The binder covers a patch of strands and loops on a PemK/MazF family toxin from Pseudomonadota, part of a type II toxin-antitoxin system. This surface mixes prolines and other nonpolar residues with polar and charged side chains.

Target sequence: MICDRFDVVAVPFPVGAVTPTGRRPALALTTRTLNLAQGHTVFAMITSAETAGWATDITVADLGAAGLPAPSVVRLKLFTLDNAVPLGRLGTLAKKDAKAVRRALREALGEDD

Starting antibody Fv: VH: QVQLVQSGAEVKKPGASVKVSCKASGYTFTRYVTHWVRQAPGQGLEWMGETMNFLDRTTYNEKFKGKATMTRDTSTSTAYMELSSLRSEDTAVYYCTIRYFYIFSKKYWGQGTLVTVSS VL: DIVMTQTPLSLSVTPGQPASISCRSSQSLLDEFDFIHFEWYLQKPGQSPKLLIYKASNRASGVPDRFSGSGSGTDFTLKISRVEAEDVGVYYCFQGMFAPATFGQGTKLEIK

Here is the predicted structure of the unmutated complex.
Amino acid sequence: MICDRFDVVAVPFPVGAVTPTGRRPALALTTRTLNLAQGHTVFAMITSAETAGWATDITVADLGAAGLPAPSVVRLKLFTLDNAVPLGRLGTLAKKDAKAVRRALREALGEDD
Amino acid sequence: QVQLVQSGAEVKKPGASVKVSCKASGYTFTRYVTHWVRQAPGQGLEWMGETMNFLDRTTYNEKFKGKATMTRDTSTSTAYMELSSLRSEDTAVYYCTIRYFYIFSKKYWGQGTLVTVSS
Amino acid sequence: DIVMTQTPLSLSVTPGQPASISCRSSQSLLDEFDFIHFEWYLQKPGQSPKLLIYKASNRASGVPDRFSGSGSGTDFTLKISRVEAEDVGVYYCFQGMFAPATFGQGTKLEIK
Repeated sequence: MICDRFDVVAVPFPVGAVTPTGRRPALALTTRTLNLAQGHTVFAMITSAETAGWATDITVADLGAAGLPAPSVVRLKLFTLDNAVPLGRLGTLAKKDAKAVRRALREALGEDD
Repeated sequence: QVQLVQSGAEVKKPGASVKVSCKASGYTFTRYVTHWVRQAPGQGLEWMGETMNFLDRTTYNEKFKGKATMTRDTSTSTAYMELSSLRSEDTAVYYCTIRYFYIFSKKYWGQGTLVTVSS
Repeated sequence: DIVMTQTPLSLSVTPGQPASISCRSSQSLLDEFDFIHFEWYLQKPGQSPKLLIYKASNRASGVPDRFSGSGSGTDFTLKISRVEAEDVGVYYCFQGMFAPATFGQGTKLEIK
């Protein structure tokens, strides 16, 4: 599937296998135009807020818009997947959550330069 | 809390079919992965397959392809497993079990459904 | 298919004493993101199975802290620091990394 920026999707790990315990949500970070042109999409990890967190985790405030059933964080553990790999769309980040992620990415990647 | 209530025990003759239901209550069914597990009398646990309810994707244990058909009805929050062409070795307790696909700390089990196949 | 081999298959323990159950998988259950696709379940007499340990070492919700799990690749251990009467049942290890997901043979724990 071709993701839009800040879509929340289900992905498998390991990639290419059916993994009964390895399915997780991920946040698309790259634009649809780039994703389509490259055949690949860059994601951030989404994980349950109940596990020990990274200092840079971003809390998802609007779980309903994201399609997430439980308290969750965006973790800046970035990865790239072939567009054929995502299993389906769960939702899309609400505007204020997207803004928080953009700010965190800017700080992490040094885009101020 | 999430509760799973399965349909009652069934006694069937060889060659018949049975459809086991598993109704979830407590909230939205579409964010779960439903697994089916069987336990023959006096035996261990055997994974039969799963349905990702939110994506309507089913993966079978190859051993049960053609024997089991797993479906779901999101409007009633109910998963189903149909067993066809029943044989005596299909006698077992069949469990449904659910988990949010990424919330690993919790897993909910139905009470089990005994299916007995006898002439 | 991934073979899950439990030892021992039967265990008889005096109340208050420790117990240890081992499980070996035929392949590593550690993925490239450091997720461990290994779980322990307990099936008490007459009941449905219940999750005890997820990701090899994390206790599931509501599980007492006398239960602990360890392992990260192919060799996994469940320990009970002090066995209580309510711990009686059959313990199963489980892998969900690859379909078909598979259980170990079970370890029956009894009280002396």

Nothing here is measured: every structure and outcome comes from a computer prediction. Numbering is sequential along each chain, and residues labelled heavy or light belong to the binder. Each mutant is built on the working design, the best so far, and compared with it.

## Heavy 54 and 105

Heavy Phe54 rests against target Ala10 and Leu90, and heavy Ser105 hydrogen-bonds to target Glu50. What follows from mutating Phe54 to Tyr and Ser105 to Thr?

Prediction: Computed binding goes down. The tyrosine keeps only Leu90, the threonine hardly reaches Glu50, and heavy Phe101 also leaves Ala10. Either addition, hydroxyl or methyl, may disturb the fit.

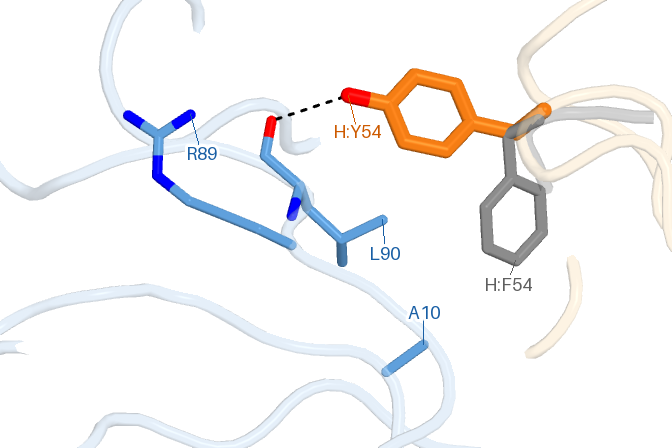
Heavy Phe54 to Tyr near target Ala10, Arg89 and Leu90, with the old side chain gray, the new one orange and the target's residues blue. The close-ups each come from a single predicted structure, whose polar contacts are dashed; the description keeps to bonds found in a majority of the models.

## Heavy 103 and light 99

Heavy Ile103 touches target Ala70, while light Ala99 lies against target Val18, their backbones hydrogen-bonded. How do Ile103 to Leu and Ala99 to Leu fare?

Prediction: The mutant is far less likely to bind, by the model, which cannot place it reliably. A bulkier light 99 might prevent the backbone pairing, though either leucine could be responsible.

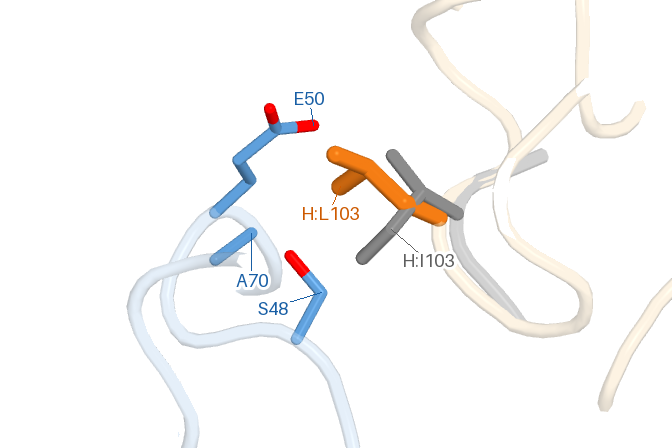
Heavy Ile103 to Leu, with target Ser48, Glu50 and Ala70.

## Heavy 50

Heavy Glu50 contacts target Pro20 and forms a salt bridge with target Arg23. What does Glu50 to Asp, one carbon shorter, do?

Prediction: It is expected to enhance affinity, and this mutant becomes the working design. The salt bridge survives without the Pro20 contact, and heavy Arg57 gains packing and a hydrogen bond at target Leu87. The shorter acid probably supplies the charge with less crowding.

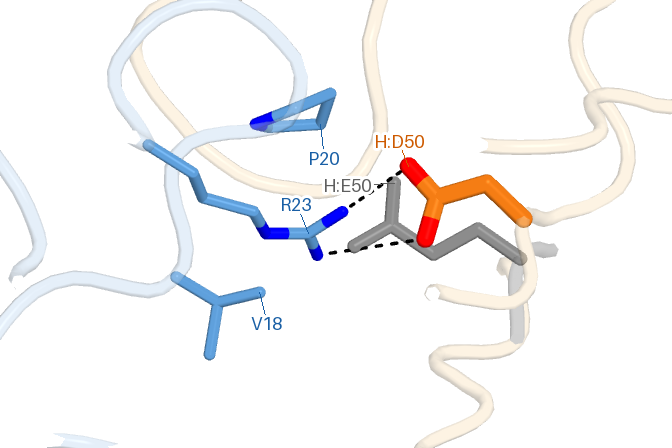
Heavy Glu50 to Asp, with target Val18, Pro20 and Arg23.

## Light 33 and 37

Light Phe33 nestles among target Phe13, Met45, Lys77 and Phe79, and light His37 hydrogen-bonds to target Thr21. What if we change Phe33 to Tyr and His37 to Tyr?

Prediction: The pair is inferior by the score. Light Tyr33 trades Phe79 for target Val15, light Tyr37 finds no lasting partner, and light Gly96 loses its backbone pairing with Thr21. The larger side chains may displace the target loop carrying Thr21.

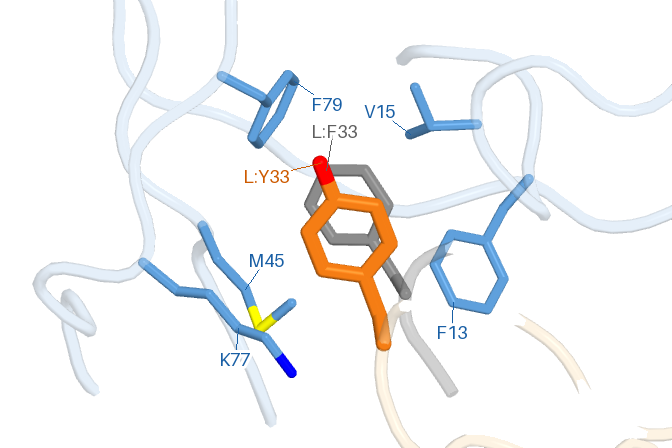
Light Phe33 to Tyr, with target Phe13, Val15, Met45, Lys77 and Phe79.

## Heavy 50 and light 98

Heavy Asp50 pairs with target Arg23, and light Phe98 covers target Pro14 and Ala17. Where do Asp50 to Tyr and Phe98 to Asn lead?

Prediction: Computed binding goes down sharply, and no dependable pose emerges. Losing a salt bridge and a nonpolar cover together could explain this.

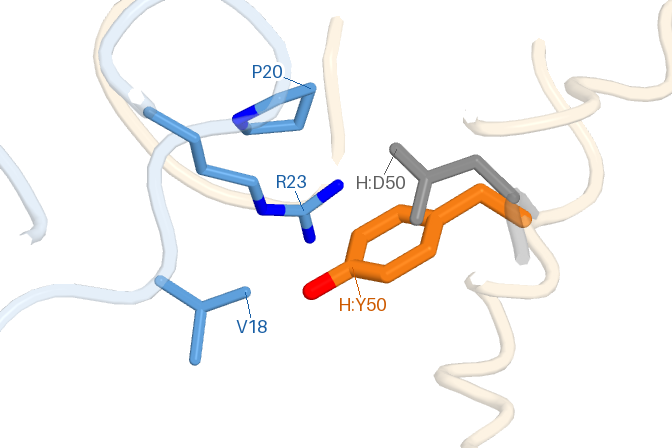
Heavy Asp50 to Tyr, laid onto the earlier design's pose, with target Val18, Pro20 and Arg23.

## Heavy 50 and light 35

Heavy Asp50 still pairs with target Arg23, while light Phe35 leans on target Arg24. What about Asp50 to Asn with Phe35 to Gly?

Prediction: The combination is expected to reduce affinity greatly, leaving the pose uncertain. Asparagine keeps the size but drops the charge, suggesting that an acid matters here, although glycine could also loosen its own loop.

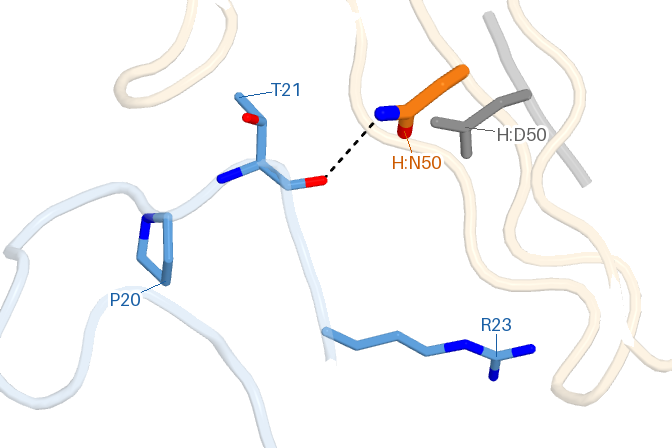
Heavy Asp50 to Asn, with target Pro20, Thr21 and Arg23.

## Heavy 31 and 59

Heavy Arg31 touches target Gly67 and Pro69, hydrogen-bonding to the glycine's backbone, and heavy Thr59 meets target Val18. What comes of Arg31 to Met and Thr59 to Ala?

Prediction: By the model, this mutant is less likely to bind. Methionine retains only Pro69, alanine falls short of Val18, and several contacts with target Thr21 disappear. Weaker support at the edges may unsettle the center.

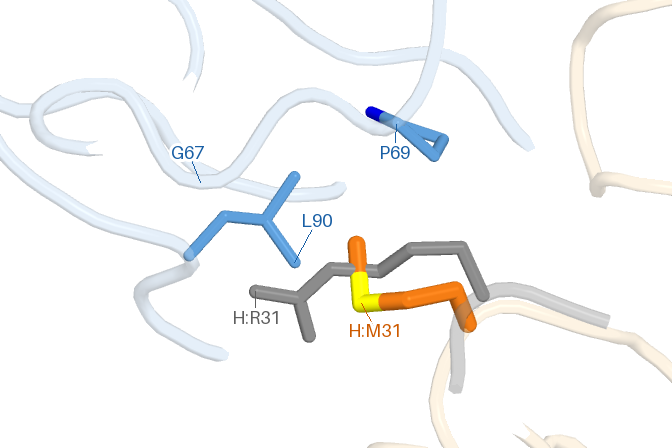
Heavy Arg31 to Met, with target Gly67, Pro69 and Leu90.

## Light 37

Light His37 hydrogen-bonds to target Thr21. How does His37 to Gln, another polar residue, compare?

Prediction: It is predicted to be harmful. Glutamine makes no stable contact, and heavy Trp47 and Phe104 lose target Pro20 and Thr21, respectively. The compact histidine ring probably helps seat this loop.

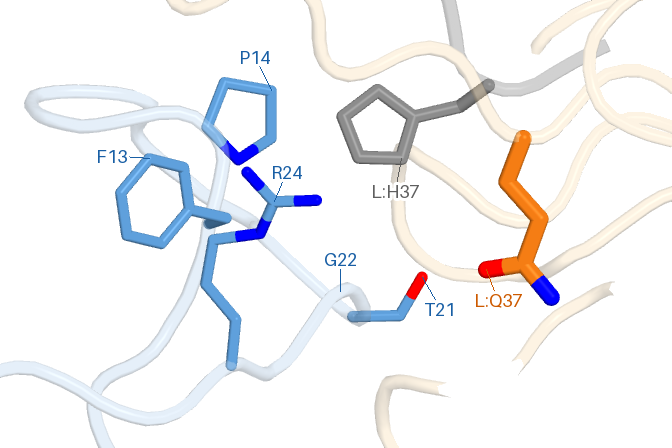
Light His37 to Gln, with target Phe13, Pro14, Thr21, Gly22 and Arg24.

## Heavy 99 and light 33

Heavy Arg99 grazes target Thr21, and light Phe33 sits among target Phe13, Met45, Lys77 and Phe79. What happens with Arg99 to Asp and Phe33 to Leu?

Prediction: The mutant is superior by the score, so both mutations enter the working design. The aspartate just reaches target Pro20, Thr21 and Arg23, plausibly easing repulsion with that arginine. The leucine fits against Phe13, Arg24, Met45 and Phe79, its backbone hydrogen-bonding to Lys77. Their contributions cannot be separated.

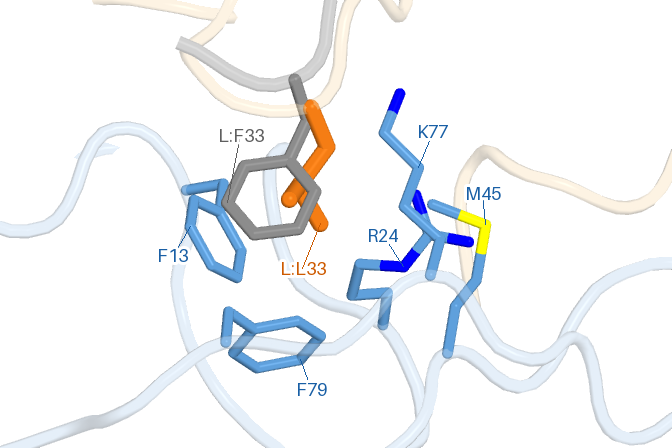
Light Phe33 to Leu, with target Phe13, Arg24, Met45, Lys77 and Phe79.

## Light 35 and 94

Light Phe35 now contacts target Arg24 and Met45, and light Phe94 touches target Thr21. What is the effect of Phe35 to Ser and Phe94 to Tyr?

Prediction: Computed binding goes down a long way. Neither new residue holds on to the target, and heavy His35 loses target Pro20. Lost packing or an awkward tyrosine hydroxyl could be the cause.

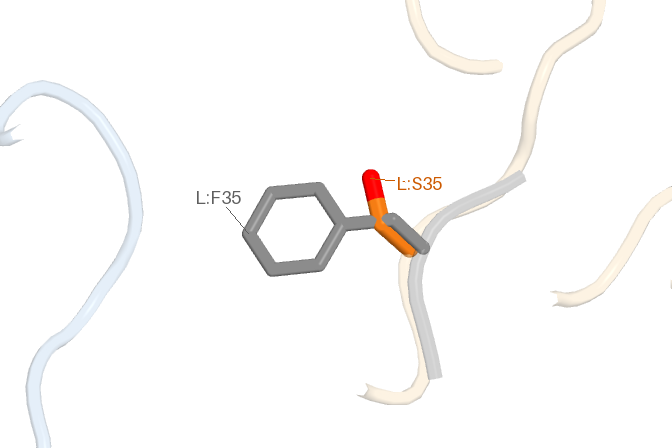
Light Phe35 to Ser, with the old binder laid onto the new pose and no target residue close enough to draw.

## Heavy 100 and light 35

Heavy Tyr100 lies on target Pro69 and hydrogen-bonds to the backbone of target Gly67; light Phe35 touches target Arg24 and Met45. What if Tyr100 to Met accompanies Phe35 to Ser?

Prediction: This pair is predicted to be helpful, and both are carried forward. Methionine only brushes Pro69, but serine hydrogen-bonds to Arg24. Heavy Tyr32 gains Pro69, and heavy His35 bonds to the backbone of target Pro20, so the interface may be reseating. The serine's different fate here casts suspicion on light Tyr94 in the previous mutant.

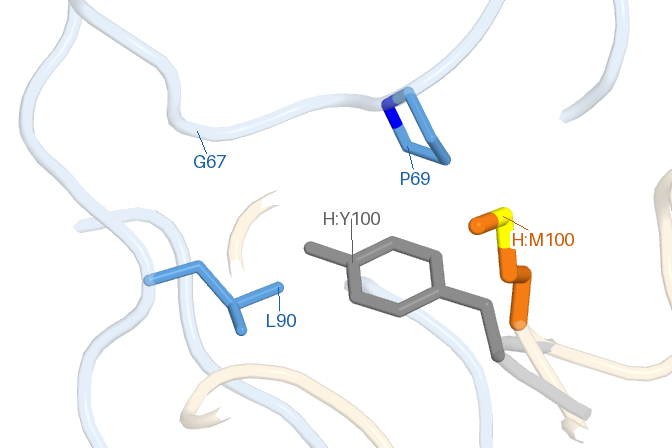
Heavy Tyr100 to Met, with target Gly67, Pro69 and Leu90.

## Light 37 and 98

Light His37 now rests on target Gly22, and light Phe98 on target Pro14 and Ala17. How do His37 to Tyr and Phe98 to Tyr turn out?

Prediction: The result is markedly inferior by the score. Both tyrosines keep those contacts, and light Tyr37 adds target Thr21, so their own contacts do not explain it. Elsewhere, heavy His35 loses its bond to target Pro20 and heavy Asp99 leaves Thr21, perhaps because the loop shifts.

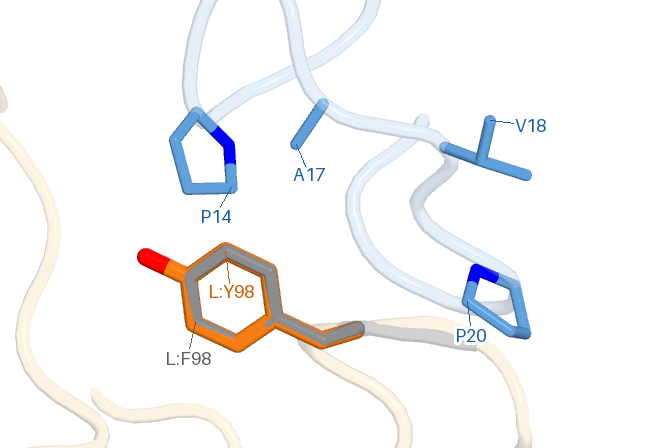
Light Phe98 to Tyr, with target Pro14, Ala17, Val18 and Pro20.

## Heavy 55

Heavy Leu55 makes only glancing contact with target Leu87. What does Leu55 to Ile change?

Prediction: The swap is predicted to be harmless, with no clear gain, so leucine stays. Isoleucine has no consistent contact, and this peripheral position probably contributes little.

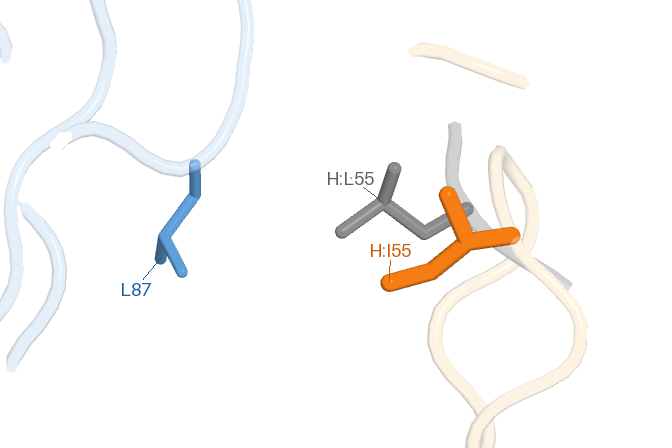
Heavy Leu55 to Ile, with target Leu87.

## Heavy 101 and light 35

Heavy Phe101 is surrounded by target Ala10, Arg23, Arg24, Pro25, Pro69 and Leu90, while light Ser35 hydrogen-bonds to Arg24. What should we expect from Phe101 to Leu and Ser35 to Arg?

Prediction: The mutant is much less likely to bind, by the model, and has no trustworthy pose. Leucine may underfill the pocket, and the new arginine may repel Arg24.

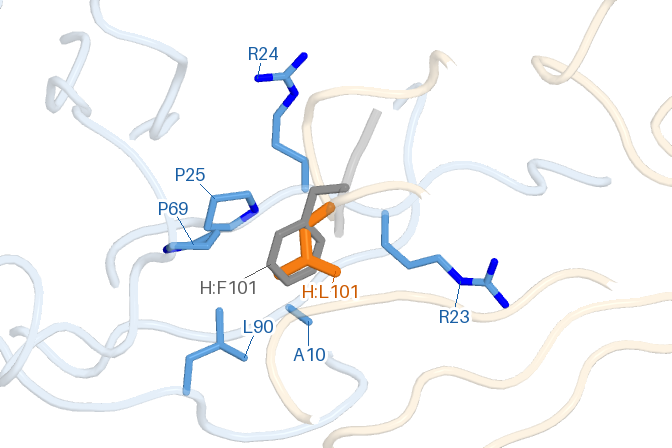
Heavy Phe101 to Leu, with target Ala10, Arg23, Arg24, Pro25, Pro69 and Leu90.

## Light 96

The backbone of light Gly96 hydrogen-bonds to target Thr19 and Thr21. What does adding a side chain, Gly96 to Gln, bring?

Prediction: It is expected to reduce affinity substantially. The backbone now bonds to Thr21 and Gly22, while heavy His35 and Trp47 both lose target Pro20. Glycine probably allows a close approach that glutamine obstructs.

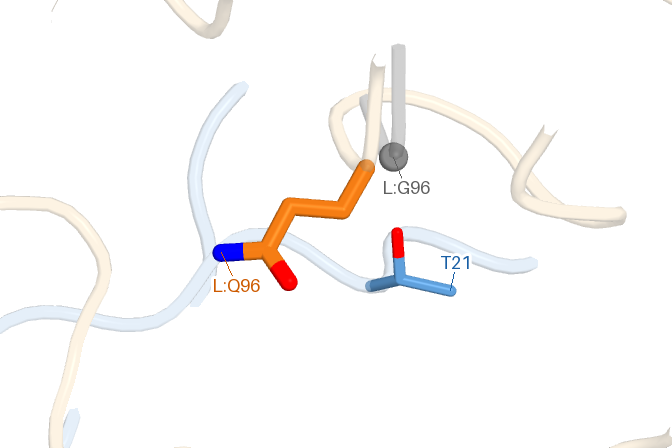
Light Gly96 to Gln, with target Thr21.

## Heavy 99 and light 94

Heavy Asp99 now forms a salt bridge with target Arg23, and both it and light Phe94 touch target Thr21. What results from Asp99 to Ser and Phe94 to Ser?

Prediction: Together they are predicted to be very harmful, and the model settles on no convincing complex. Removing both the charge and the ring likely leaves this loop unsupported.

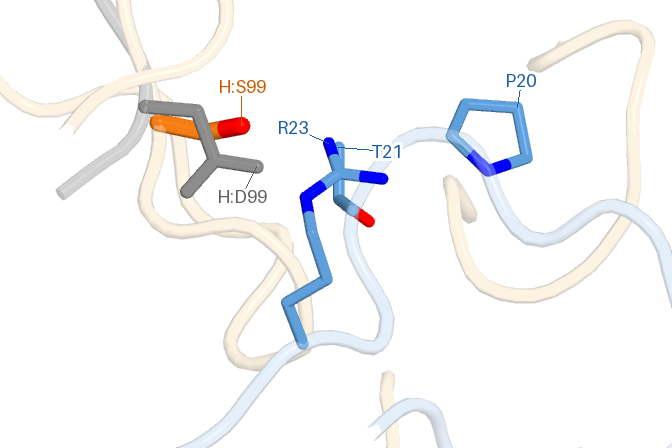
Heavy Asp99 to Ser, laid onto the earlier design's pose, with target Pro20, Thr21 and Arg23.

## What does this target want?

The best design carries heavy Glu50 to Asp, Arg99 to Asp and Tyr100 to Met, with light Phe33 to Leu and Phe35 to Ser. It is far superior to the start by the score, with a confidently modelled interface.

Final sequences: VH: QVQLVQSGAEVKKPGASVKVSCKASGYTFTRYVTHWVRQAPGQGLEWMGDTMNFLDRTTYNEKFKGKATMTRDTSTSTAYMELSSLRSEDTAVYYCTIDMFYIFSKKYWGQGTLVTVSS VL: DIVMTQTPLSLSVTPGQPASISCRSSQSLLDELDSIHFEWYLQKPGQSPKLLIYKASNRASGVPDRFSGSGSGTDFTLKISRVEAEDVGVYYCFQGMFAPATFGQGTKLEIK

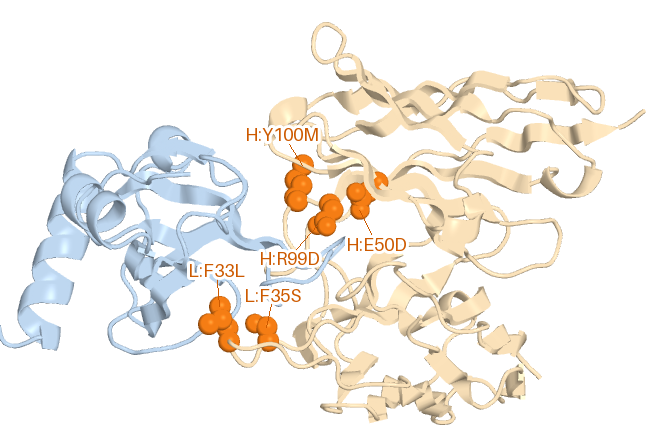
The final complex, target pale blue and binder pale orange, with side chains that differ from the start as orange spheres.

The predictions favor a close fit around the target loop from Val18 to Arg24. Glycine at light 96 and alanine at light 99 bond to its backbone, while heavy His35 and Trp47 hold Pro20, light Phe94 meets Thr21, and light His37 meets Gly22.

They also favor short acids near target Arg23, at heavy 50 and 99, with the latter making the final salt bridge. Around target Arg24 they favor an aromatic ring at heavy 101, leucine at light 33 and, alongside heavy Met100, a small hydrogen-bonding serine at light 35. Light Phe98 supplies nonpolar cover for target Pro14 and Ala17.

The predictions argue against crowding the loop, replacing light His37, removing the acids or placing positive charge beside the target's arginines. The clearest evidence concerns heavy 50 and light 37 and 96, where mutations are tested alone; most other preferences are inferred from pairs.